The target is a DUF6508 domain-containing protein from Pseudomonas.

Target sequence: MSSTISNNDLSIILTAAPDFKRLKVAGSLDKAWRQTLWLFLHVLYQQGFVLSFDWQAEFAGKEKDLADVGALRVMSLEGVRKVLTAHVRMDRLCEGHLNSIAESGYLEQLVERLNVLRS

Starting nanobody, numbered sequentially along its chain: QVQLQESGGGLVQAGGSLRLSCAASGYITSSNPMGWYRQAPGKEREFVAAIFGGSLKKYADSVKGRFTISRDNAKNTVYLQMNSLKPEDTAVYYCAALDNGPEDPIYWGQGTQVTVSS

Predicted starting complex, target first:
């Protein structure tokens, strides 16, 4: 089910994360934002962060949990991996999905939770 | 082994409605995400709608409130109900399905033409 993610893996992932402050100052999200997201996704896959599990069954009837900022504050690393995996999988079929959760502020909160979980 | 066949396209006047169908065969089940894309002449293919696990639905902003995606698991078929059609909706509509692996291939149908006249 899951591979262990080390603090070094998290550091690599966090280094690849979008600079949300600079992108917000630049205005609307466009090609530059999409390129940043592509690089981030590549690193998530390379570091083995994306889980192989039945994410649709896991979140059936719990779809609101995929956007719950409050729940992130106490979410375990495994929980964050599952939620982020679900979003990554949705983005594969729903072009612009990661842009949408970035625009809402949710992606930034996911990345911040990972930063807190790094020990 | 996965085949997707769209139907239900055609010519319709602005303000009208169409319902597209996509029959899936092979290994597609209710746990596979499915959706619709469209491509107008000279434009890039763009996302329209997707359904995940039967309850989570996502729509492009340009179609929210007008289009509804749904799934009939017994018939292994996904639908796109298109209401309040506009000339800008004119495109070839493609059914898509996603395998749930780490390098998820996207399977595409052959497409069905929708033409909305003013």
């Amino acid at each position: 089910m899951s591979s262990t993610i080390s603090n070094n893996d998290l550091s690599i992932i966090l280094t690849a994360a979008p600079d949300f402050k600079r992108l917000k100052v630049a205005g609307s999200l466009d090609k530059a934002w999409r390129q940043t997201l592509w690089l981030f996704l590549h690193v998530l896959y390379q570091q083995g962060f994306v889980l192989s599990f039945d994410w649709q069954a896991e979140f059936a009837g719990k779809e609101k949990d995929l956007a719950d900022v409050g729940a992130l504050r106490v979410m375990s690393l495994e929980g964050v991996r599952k939620v982020l995996t679900a979003h990554v999988r949705m983005d594969r079929l729903c072009e612009g999905h990661l842009n949408s959760i970035a625009e809402s502020g949710y992606l930034e909160q996911l990345v911040e939770r990972l930063n807190v979980l790094r020990s | 082994q996965v085949q997707l066949q769209e139907s239900g396209g055609g010519l319709v006047q602005a303000g009208g409605s169409l319902r597209l169908s996509c029959a899936a065969s092979g290994y597609i089940t209710s746990s596979n995400p499915m959706g619709w894309y469209r491509q107008a002449p000279g434009k890039e293919r763009e996302f329209v709608a997707a359904i995940f696990g039967g309850s989570l639905k996502k729509y492009a902003d340009s179609v929210k409130g007008r289009f509804t995606i749904s799934r009939d698991n017994a018939k292994n078929t996904v639908y796109l109900q298109m209401n309040s059609l506009k000339p800008e909706d004119t495109a070839v509509y493609y059914c898509a399905a996603l395998d749930n692996g780490p390098e998820d291939p996207i399977y595409w149908g052959q497409g069905t033409q929708v033409t909305v006249s003013s």

Every structure and binding effect here is a computed prediction, and nothing has been measured.

## Mutant 1

Problem: What follows from changing the binder's alanine 50 to leucine and phenylalanine 52 to proline, both in CDR2?

Solution: A large predicted loss against the starting design, which remains the running best. Originally both residues lie against target Leu93, and Phe52 also meets Trp55 and Met90. The mutant cannot be placed reliably, perhaps because proline covers this hydrophobic patch poorly, though either replacement could be responsible.

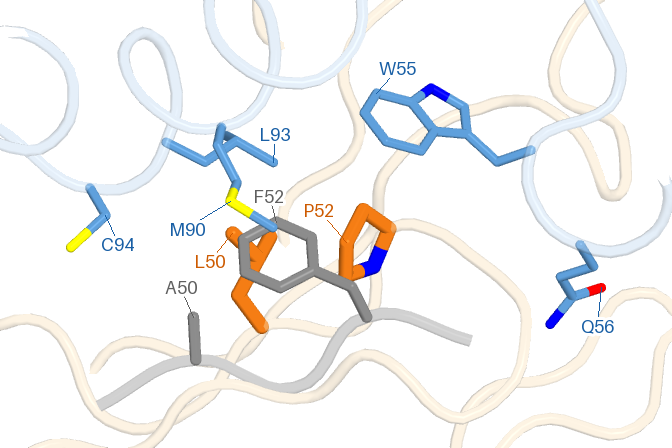
Alanine 50 to leucine and phenylalanine 52 to proline near target Trp55, Met90 and Leu93, with old side chains gray, new ones orange and target residues blue. Each close-up shows one of several predicted models, with close polar atoms joined by dashes; only those that persist from model to model count as bonds in the text.

## Mutant 2

Problem: How does the binder fare with phenylalanine 52 to alanine and, in CDR3, aspartate 104 to valine?

Solution: It scores far below the running best, with no dependable binding arrangement. Alanine removes the ring from the hydrophobic patch, while valine replaces a residue whose backbone bonds to target Arg92. Their effects cannot be separated.

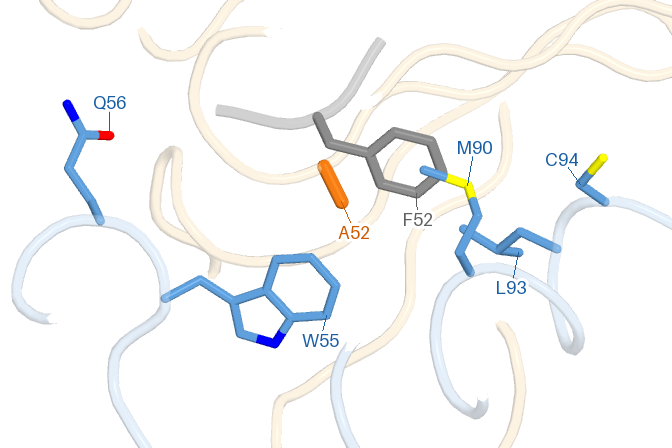
Phenylalanine 52 to alanine near target Trp55, Met90 and Leu93.

## Mutant 3

Problem: What about asparagine 32 to glycine in CDR1, with serine 55 to aspartate in CDR2?

Solution: The pair is expected to hurt and is dropped. The binder sits differently, and position 32 trades a faint contact with target Gln56 for faint ones with Tyr45 and Arg92. Binder Ser55 hydrogen bonds to target Glu63, whereas aspartate finds no stable partner, possibly because like charges repel.

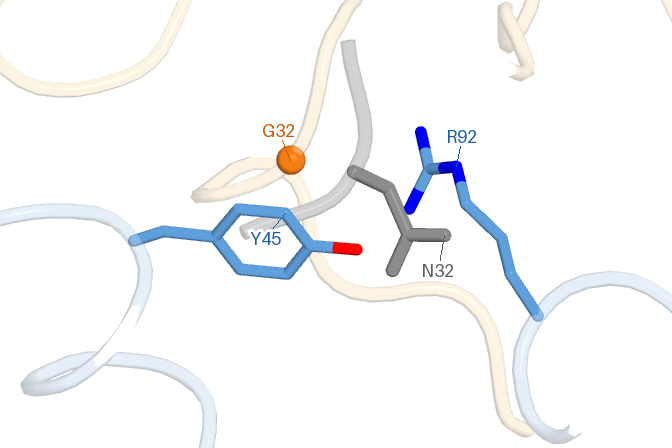
Asparagine 32 to glycine near target Tyr45 and Arg92, with the old binder overlaid on the new pose.

## Mutant 4

Problem: Do proline 102 to serine and isoleucine 106 to valine, both in CDR3, matter?

Solution: Predicted binding is essentially unchanged, so the running best stays. Serine gives up proline's glancing contacts with target Tyr45 and Arg89, and valine grazes Arg92 as isoleucine does. Binder Asn100 loses a backbone hydrogen bond to Arg89 at little apparent cost.

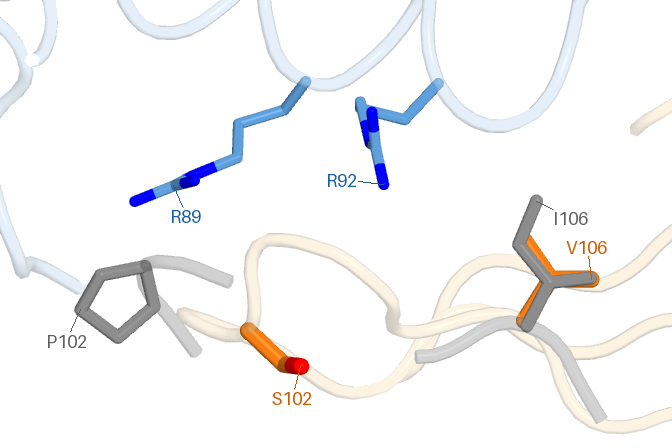
Proline 102 to serine and isoleucine 106 to valine near target Arg89 and Arg92.

## Mutant 5

Problem: What does phenylalanine 52 to asparagine do alone?

Solution: It brings a large predicted loss and is discarded. No trustworthy pose emerges, which suggests that a small polar amide cannot substitute for the ring against target Trp55, Met90 and Leu93.

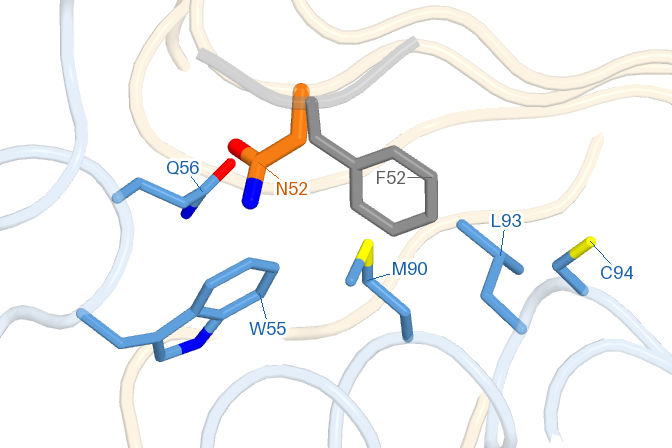
Phenylalanine 52 to asparagine, overlaid on the earlier pose near target Trp55, Met90 and Leu93.

## Mutant 6

Problem: What is the effect of lysine 58 to tyrosine in CDR2?

Solution: The mutant scores level with the running best and is not kept. Tyrosine retains lysine's contact with target Cys94 and adds Met90 and His97. Elsewhere, binder Asn32 gains a hydrogen bond to target Gln56, but binder Ser31 and Gly53 lose theirs, so the changes may cancel.

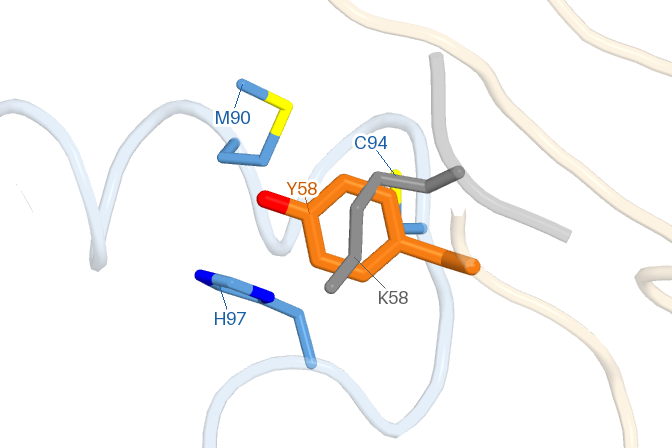
Lysine 58 to tyrosine near target Met90, Cys94 and His97.

## Mutant 7

Problem: What happens with serine 31 to phenylalanine in CDR1 and alanine 50 to asparagine?

Solution: They are expected to hurt badly, and neither is kept. Ser31 originally bonds through its backbone to target Gln56, and Ala50 touches Leu93, but the mutant's placement is uncertain. Added bulk at 31 or polarity beside the target's leucine could explain this.

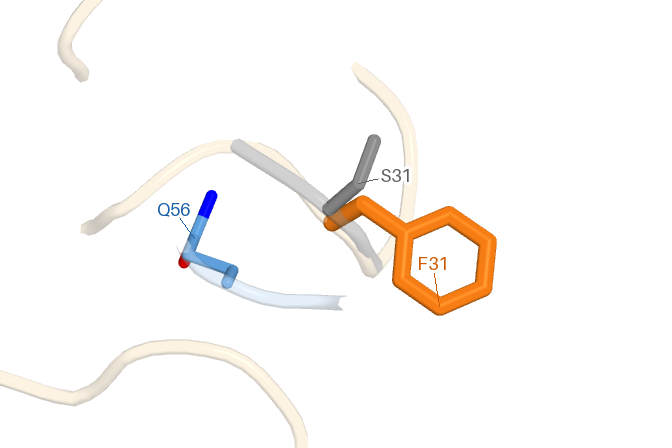
Serine 31 to phenylalanine, overlaid on the earlier pose near target Gln56.

## Mutant 8

Problem: How do serine 31 to histidine and phenylalanine 52 to proline perform together?

Solution: Far below the running best, again without a reliable pose. The backbone bond from position 31 to target Gln56 cannot be assessed. Losing the ring at 52 is a plausible cause, although histidine may contribute.

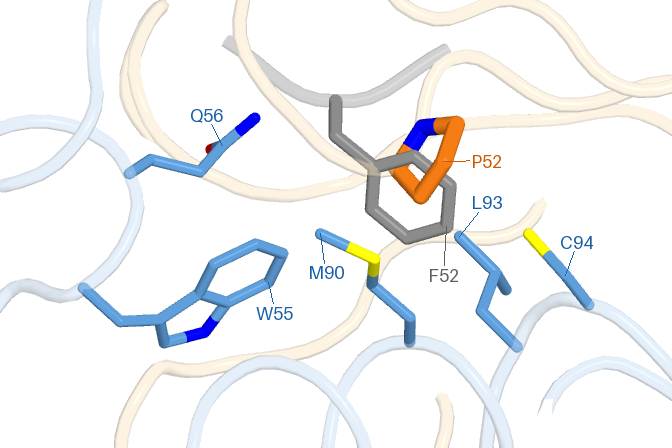
Phenylalanine 52 to proline near target Trp55, Met90 and Leu93.

## Mutant 9

Problem: What comes of asparagine 32 to phenylalanine with serine 55 to asparagine?

Solution: The predicted loss is large, so both are dropped. Binder Asn32 only brushes target Gln56, and binder Ser55 hydrogen bonds to Glu63. The mutant has no convincing placement, and these modest contacts do not explain why.

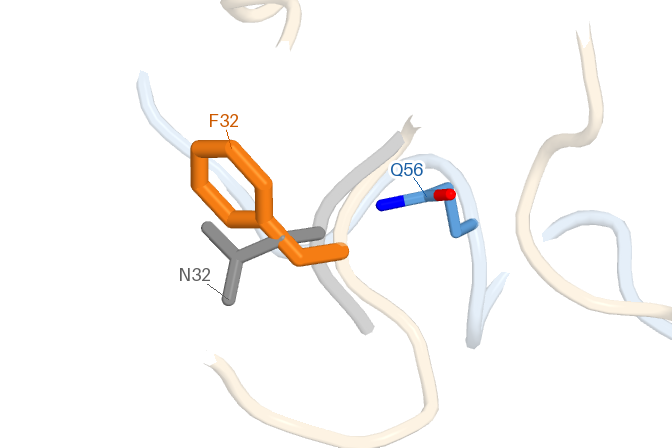
Asparagine 32 to phenylalanine, overlaid on the earlier pose near target Gln56.

## Mutant 10

Problem: How does phenylalanine 52 to aspartate fare alone?

Solution: It scores below the running best and is set aside. Aspartate merely skims target Trp55, Ala86 and Met90, and the binder shifts, moving its Ser31 backbone bond from target Gln56 to Arg89. A short, charged side chain probably suits this patch poorly, though the contacts do not show why it costs less than asparagine.

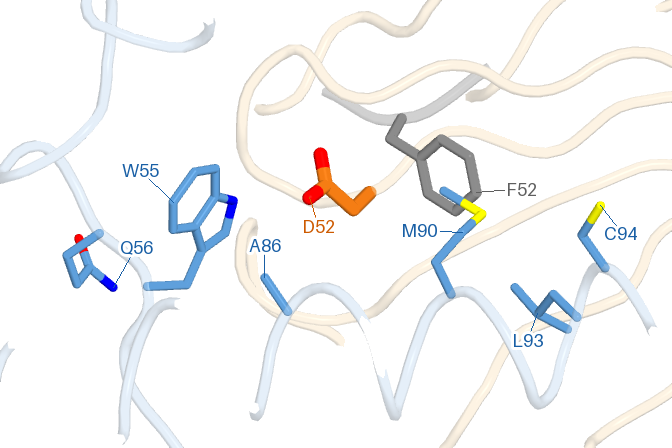
Phenylalanine 52 to aspartate near target Trp55, Ala86 and Met90.

## Mutant 11

Problem: What does lysine 58 to asparagine change?

Solution: It gives a predicted gain and becomes the running best. Asparagine touches target Cys94, as lysine does. Binder Asn32 gains a hydrogen bond to target Gln56, binder Pro33 reaches Met90, and framework Phe47 reaches Glu95, while binder Ser31, Tyr37 and Gly53 lose hydrogen bonds. Tyrosine causes similar rearrangements without a gain, so the contacts leave the benefit largely unexplained.

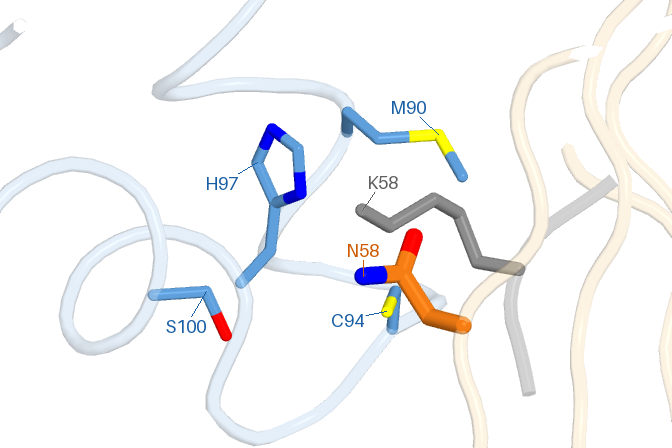
Lysine 58 to asparagine near target Met90, Cys94 and His97.

## Mutant 12

Problem: With Asn58 in place, what do proline 33 to leucine in CDR1 and asparagine 100 to serine in CDR3 do?

Solution: They are expected to help, and both join the running best. Proline rests against target Trp55, Gln56 and Met90, whereas leucine meets Met90, Leu93 and Cys94 and bonds to Gln56 through its backbone. Serine loosens contact with target Asp54 and Gln56. Better hydrophobic filling at 33 is plausible, but neither replacement is tested alone.

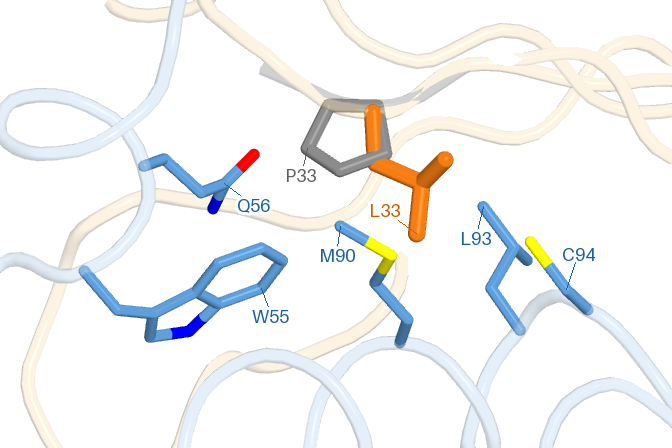
Proline 33 to leucine near target Trp55, Gln56, Met90, Leu93 and Cys94.

## Mutant 13

Problem: What if the binder now takes asparagine 58 to lysine, restoring the original residue?

Solution: There is no appreciable predicted change, and Asn58 stays. Asparagine touches target Cys94 and now hydrogen bonds to His97. Lysine leaves Cys94 but bonds to the target's His97 and Ser100, so either polar side chain seems adequate in this background.

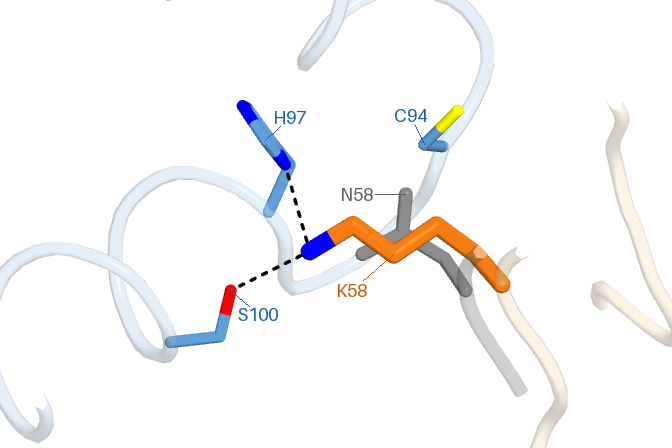
Asparagine 58 to lysine near target Cys94, His97 and Ser100.

## Mutant 14

Problem: How do phenylalanine 52 to tyrosine and, in CDR3, leucine 98 to aspartate affect binding?

Solution: The result is a predicted loss, and neither is carried forward. Binder Phe52 by now contacts target Trp55, Gln56, Phe59, Ala60, Glu63, Leu66 and Met90. Tyrosine keeps most of these and adds hydrogen bonds to the target's backbone. Aspartate trades leucine's contact with target Trp55 for salt bridges to Arg89 and Arg92, while binder Gly54, Asp99 and Glu103 lose backbone bonds. The new polar contacts may not repay those losses and the cost of shedding water.

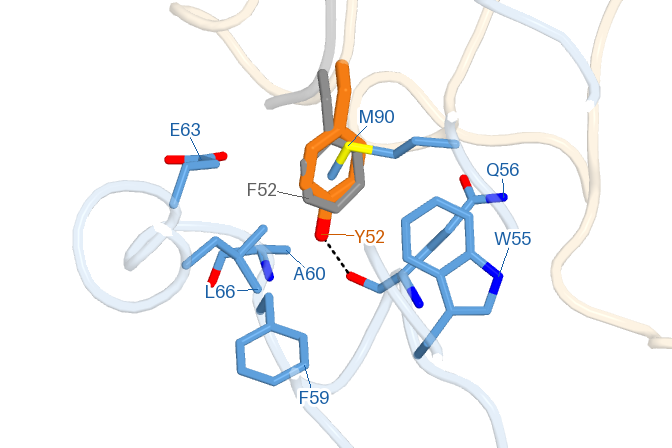
Phenylalanine 52 to tyrosine near target Trp55, Gln56, Phe59, Ala60 and Met90.

## Mutant 15

Problem: What about leucine 33 to isoleucine with leucine 56 to threonine in CDR2?

Solution: This mutant scores below the running best, so both leucines stay. Isoleucine keeps target Leu93 and the backbone bond to Gln56 but loses Met90 and Cys94. Threonine also loses Met90 and scarcely reaches Glu63. Thinner coverage of that methionine may explain the decline.

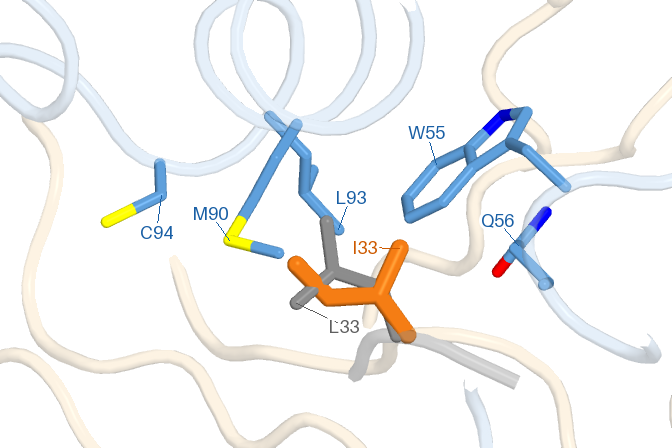
Leucine 33 to isoleucine near target Gln56, Met90, Leu93 and Cys94.

## Mutant 16

Problem: What results from the binder's phenylalanine 52 to lysine and serine 100 to threonine?

Solution: A large predicted loss, leaving the running best as it is. Lysine forms a salt bridge with target Glu63 but gives up Phe59, Ala60, Leu66 and Met90, and binder Gly54 loses its backbone bond to Glu63. Threonine sits closer against target Asp54 and Gln56. Lost hydrophobic contact is the likelier cause, though this is not isolated.

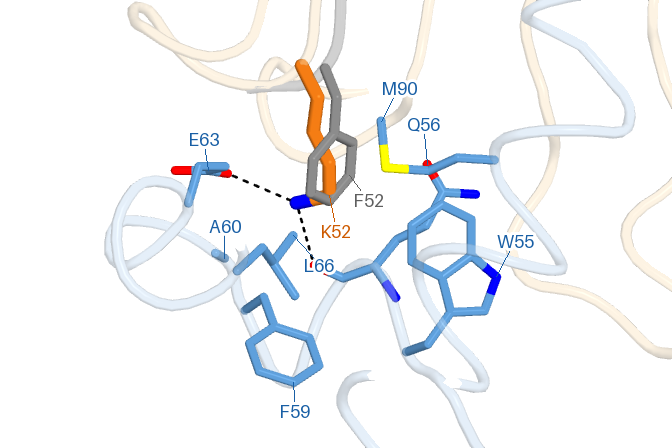
Phenylalanine 52 to lysine near target Trp55, Phe59, Glu63, Leu66 and Met90.

## Mutant 17

Problem: How does the binder respond to glycine 53 to histidine in CDR2 and aspartate 104 to glycine?

Solution: The pair yields a predicted gain and makes a new running best. Where Gly53 hardly reaches target Glu63, histidine lies along Ala60, Gly61 and Glu63, hydrogen bonding to Glu63 and the Gly61 backbone. Gly104 keeps the backbone bond to target Arg92 but forfeits aspartate's hydrogen bond to Trp55 and salt bridge to Arg89. Histidine's contacts may outweigh these losses, but the credit belongs to the pair.

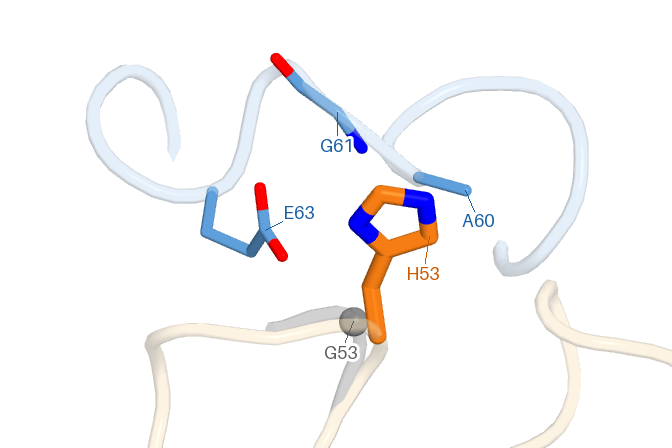
Glycine 53 to histidine near target Ala60, Gly61 and Glu63.

## Mutant 18

Problem: What do phenylalanine 52 to tryptophan and glycine 104 to aspartate do?

Solution: They are expected to hurt and are not adopted. Tryptophan touches the same target residues as phenylalanine, and aspartate regains its links to target Trp55 and Arg89. However, binder Leu33 loses contact with Trp55 and Cys94, and binder His53 loses its bond to Glu63. The larger ring may displace its neighbours, though aspartate could also be responsible.

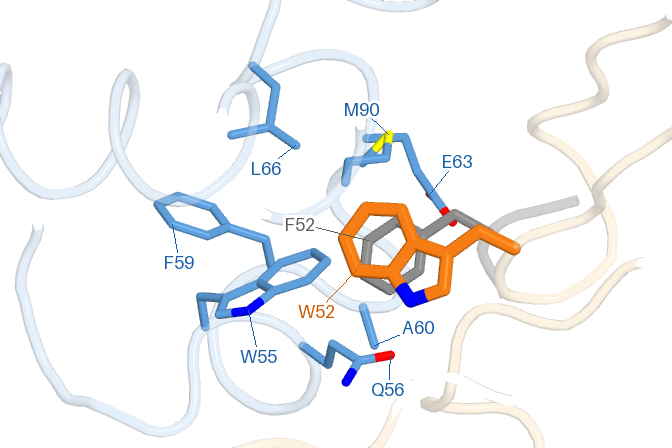
Phenylalanine 52 to tryptophan near target Trp55, Phe59, Glu63, Leu66 and Met90.

## What the predictions favor

The best design overall is mutant 17, which carries Leu33, His53, Asn58, Ser100 and Gly104. It scores far above the start, with a confidently modelled interface.

Final sequence: QVQLQESGGGLVQAGGSLRLSCAASGYITSSNLMGWYRQAPGKEREFVAAIFHGSLKNYADSVKGRFTISRDNAKNTVYLQMNSLKPEDTAVYYCAALDSGPEGPIYWGQGTQVTVSS

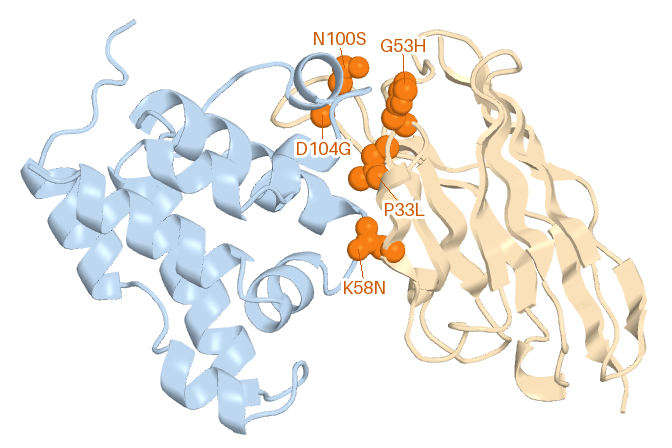
The whole final complex, with the target pale blue, the binder pale orange and side chains that differ from the start as orange spheres.

The predictions favor hydrophobic coverage of the target's Trp55, Phe59, Leu66, Met90, Leu93 and Cys94. Binder Phe52 is central, and every mutant replacing it scores lower. Leucines at binder positions 33 and 56 add contact around target Met90, and binder Phe47 and Ile106 meet Cys94 and Leu93, respectively.

Around this patch, the predictions favor hydrogen bonding, with binder His53 against target Gly61 and Glu63, and a polar residue at binder position 58 near His97. The binder's backbone also bonds to target Gln56, Glu63, Arg89 and Arg92.

They argue against small, polar or charged residues at binder position 52, and show no advantage for the other aromatic rings tried there, each in a pair. Shrinking binder Leu56 or replacing Ser55 also calls for caution, though both appear only in pairs. Above all, avoid trading hydrophobic contact for a salt bridge, since the mutants that do so are predicted to bind less well.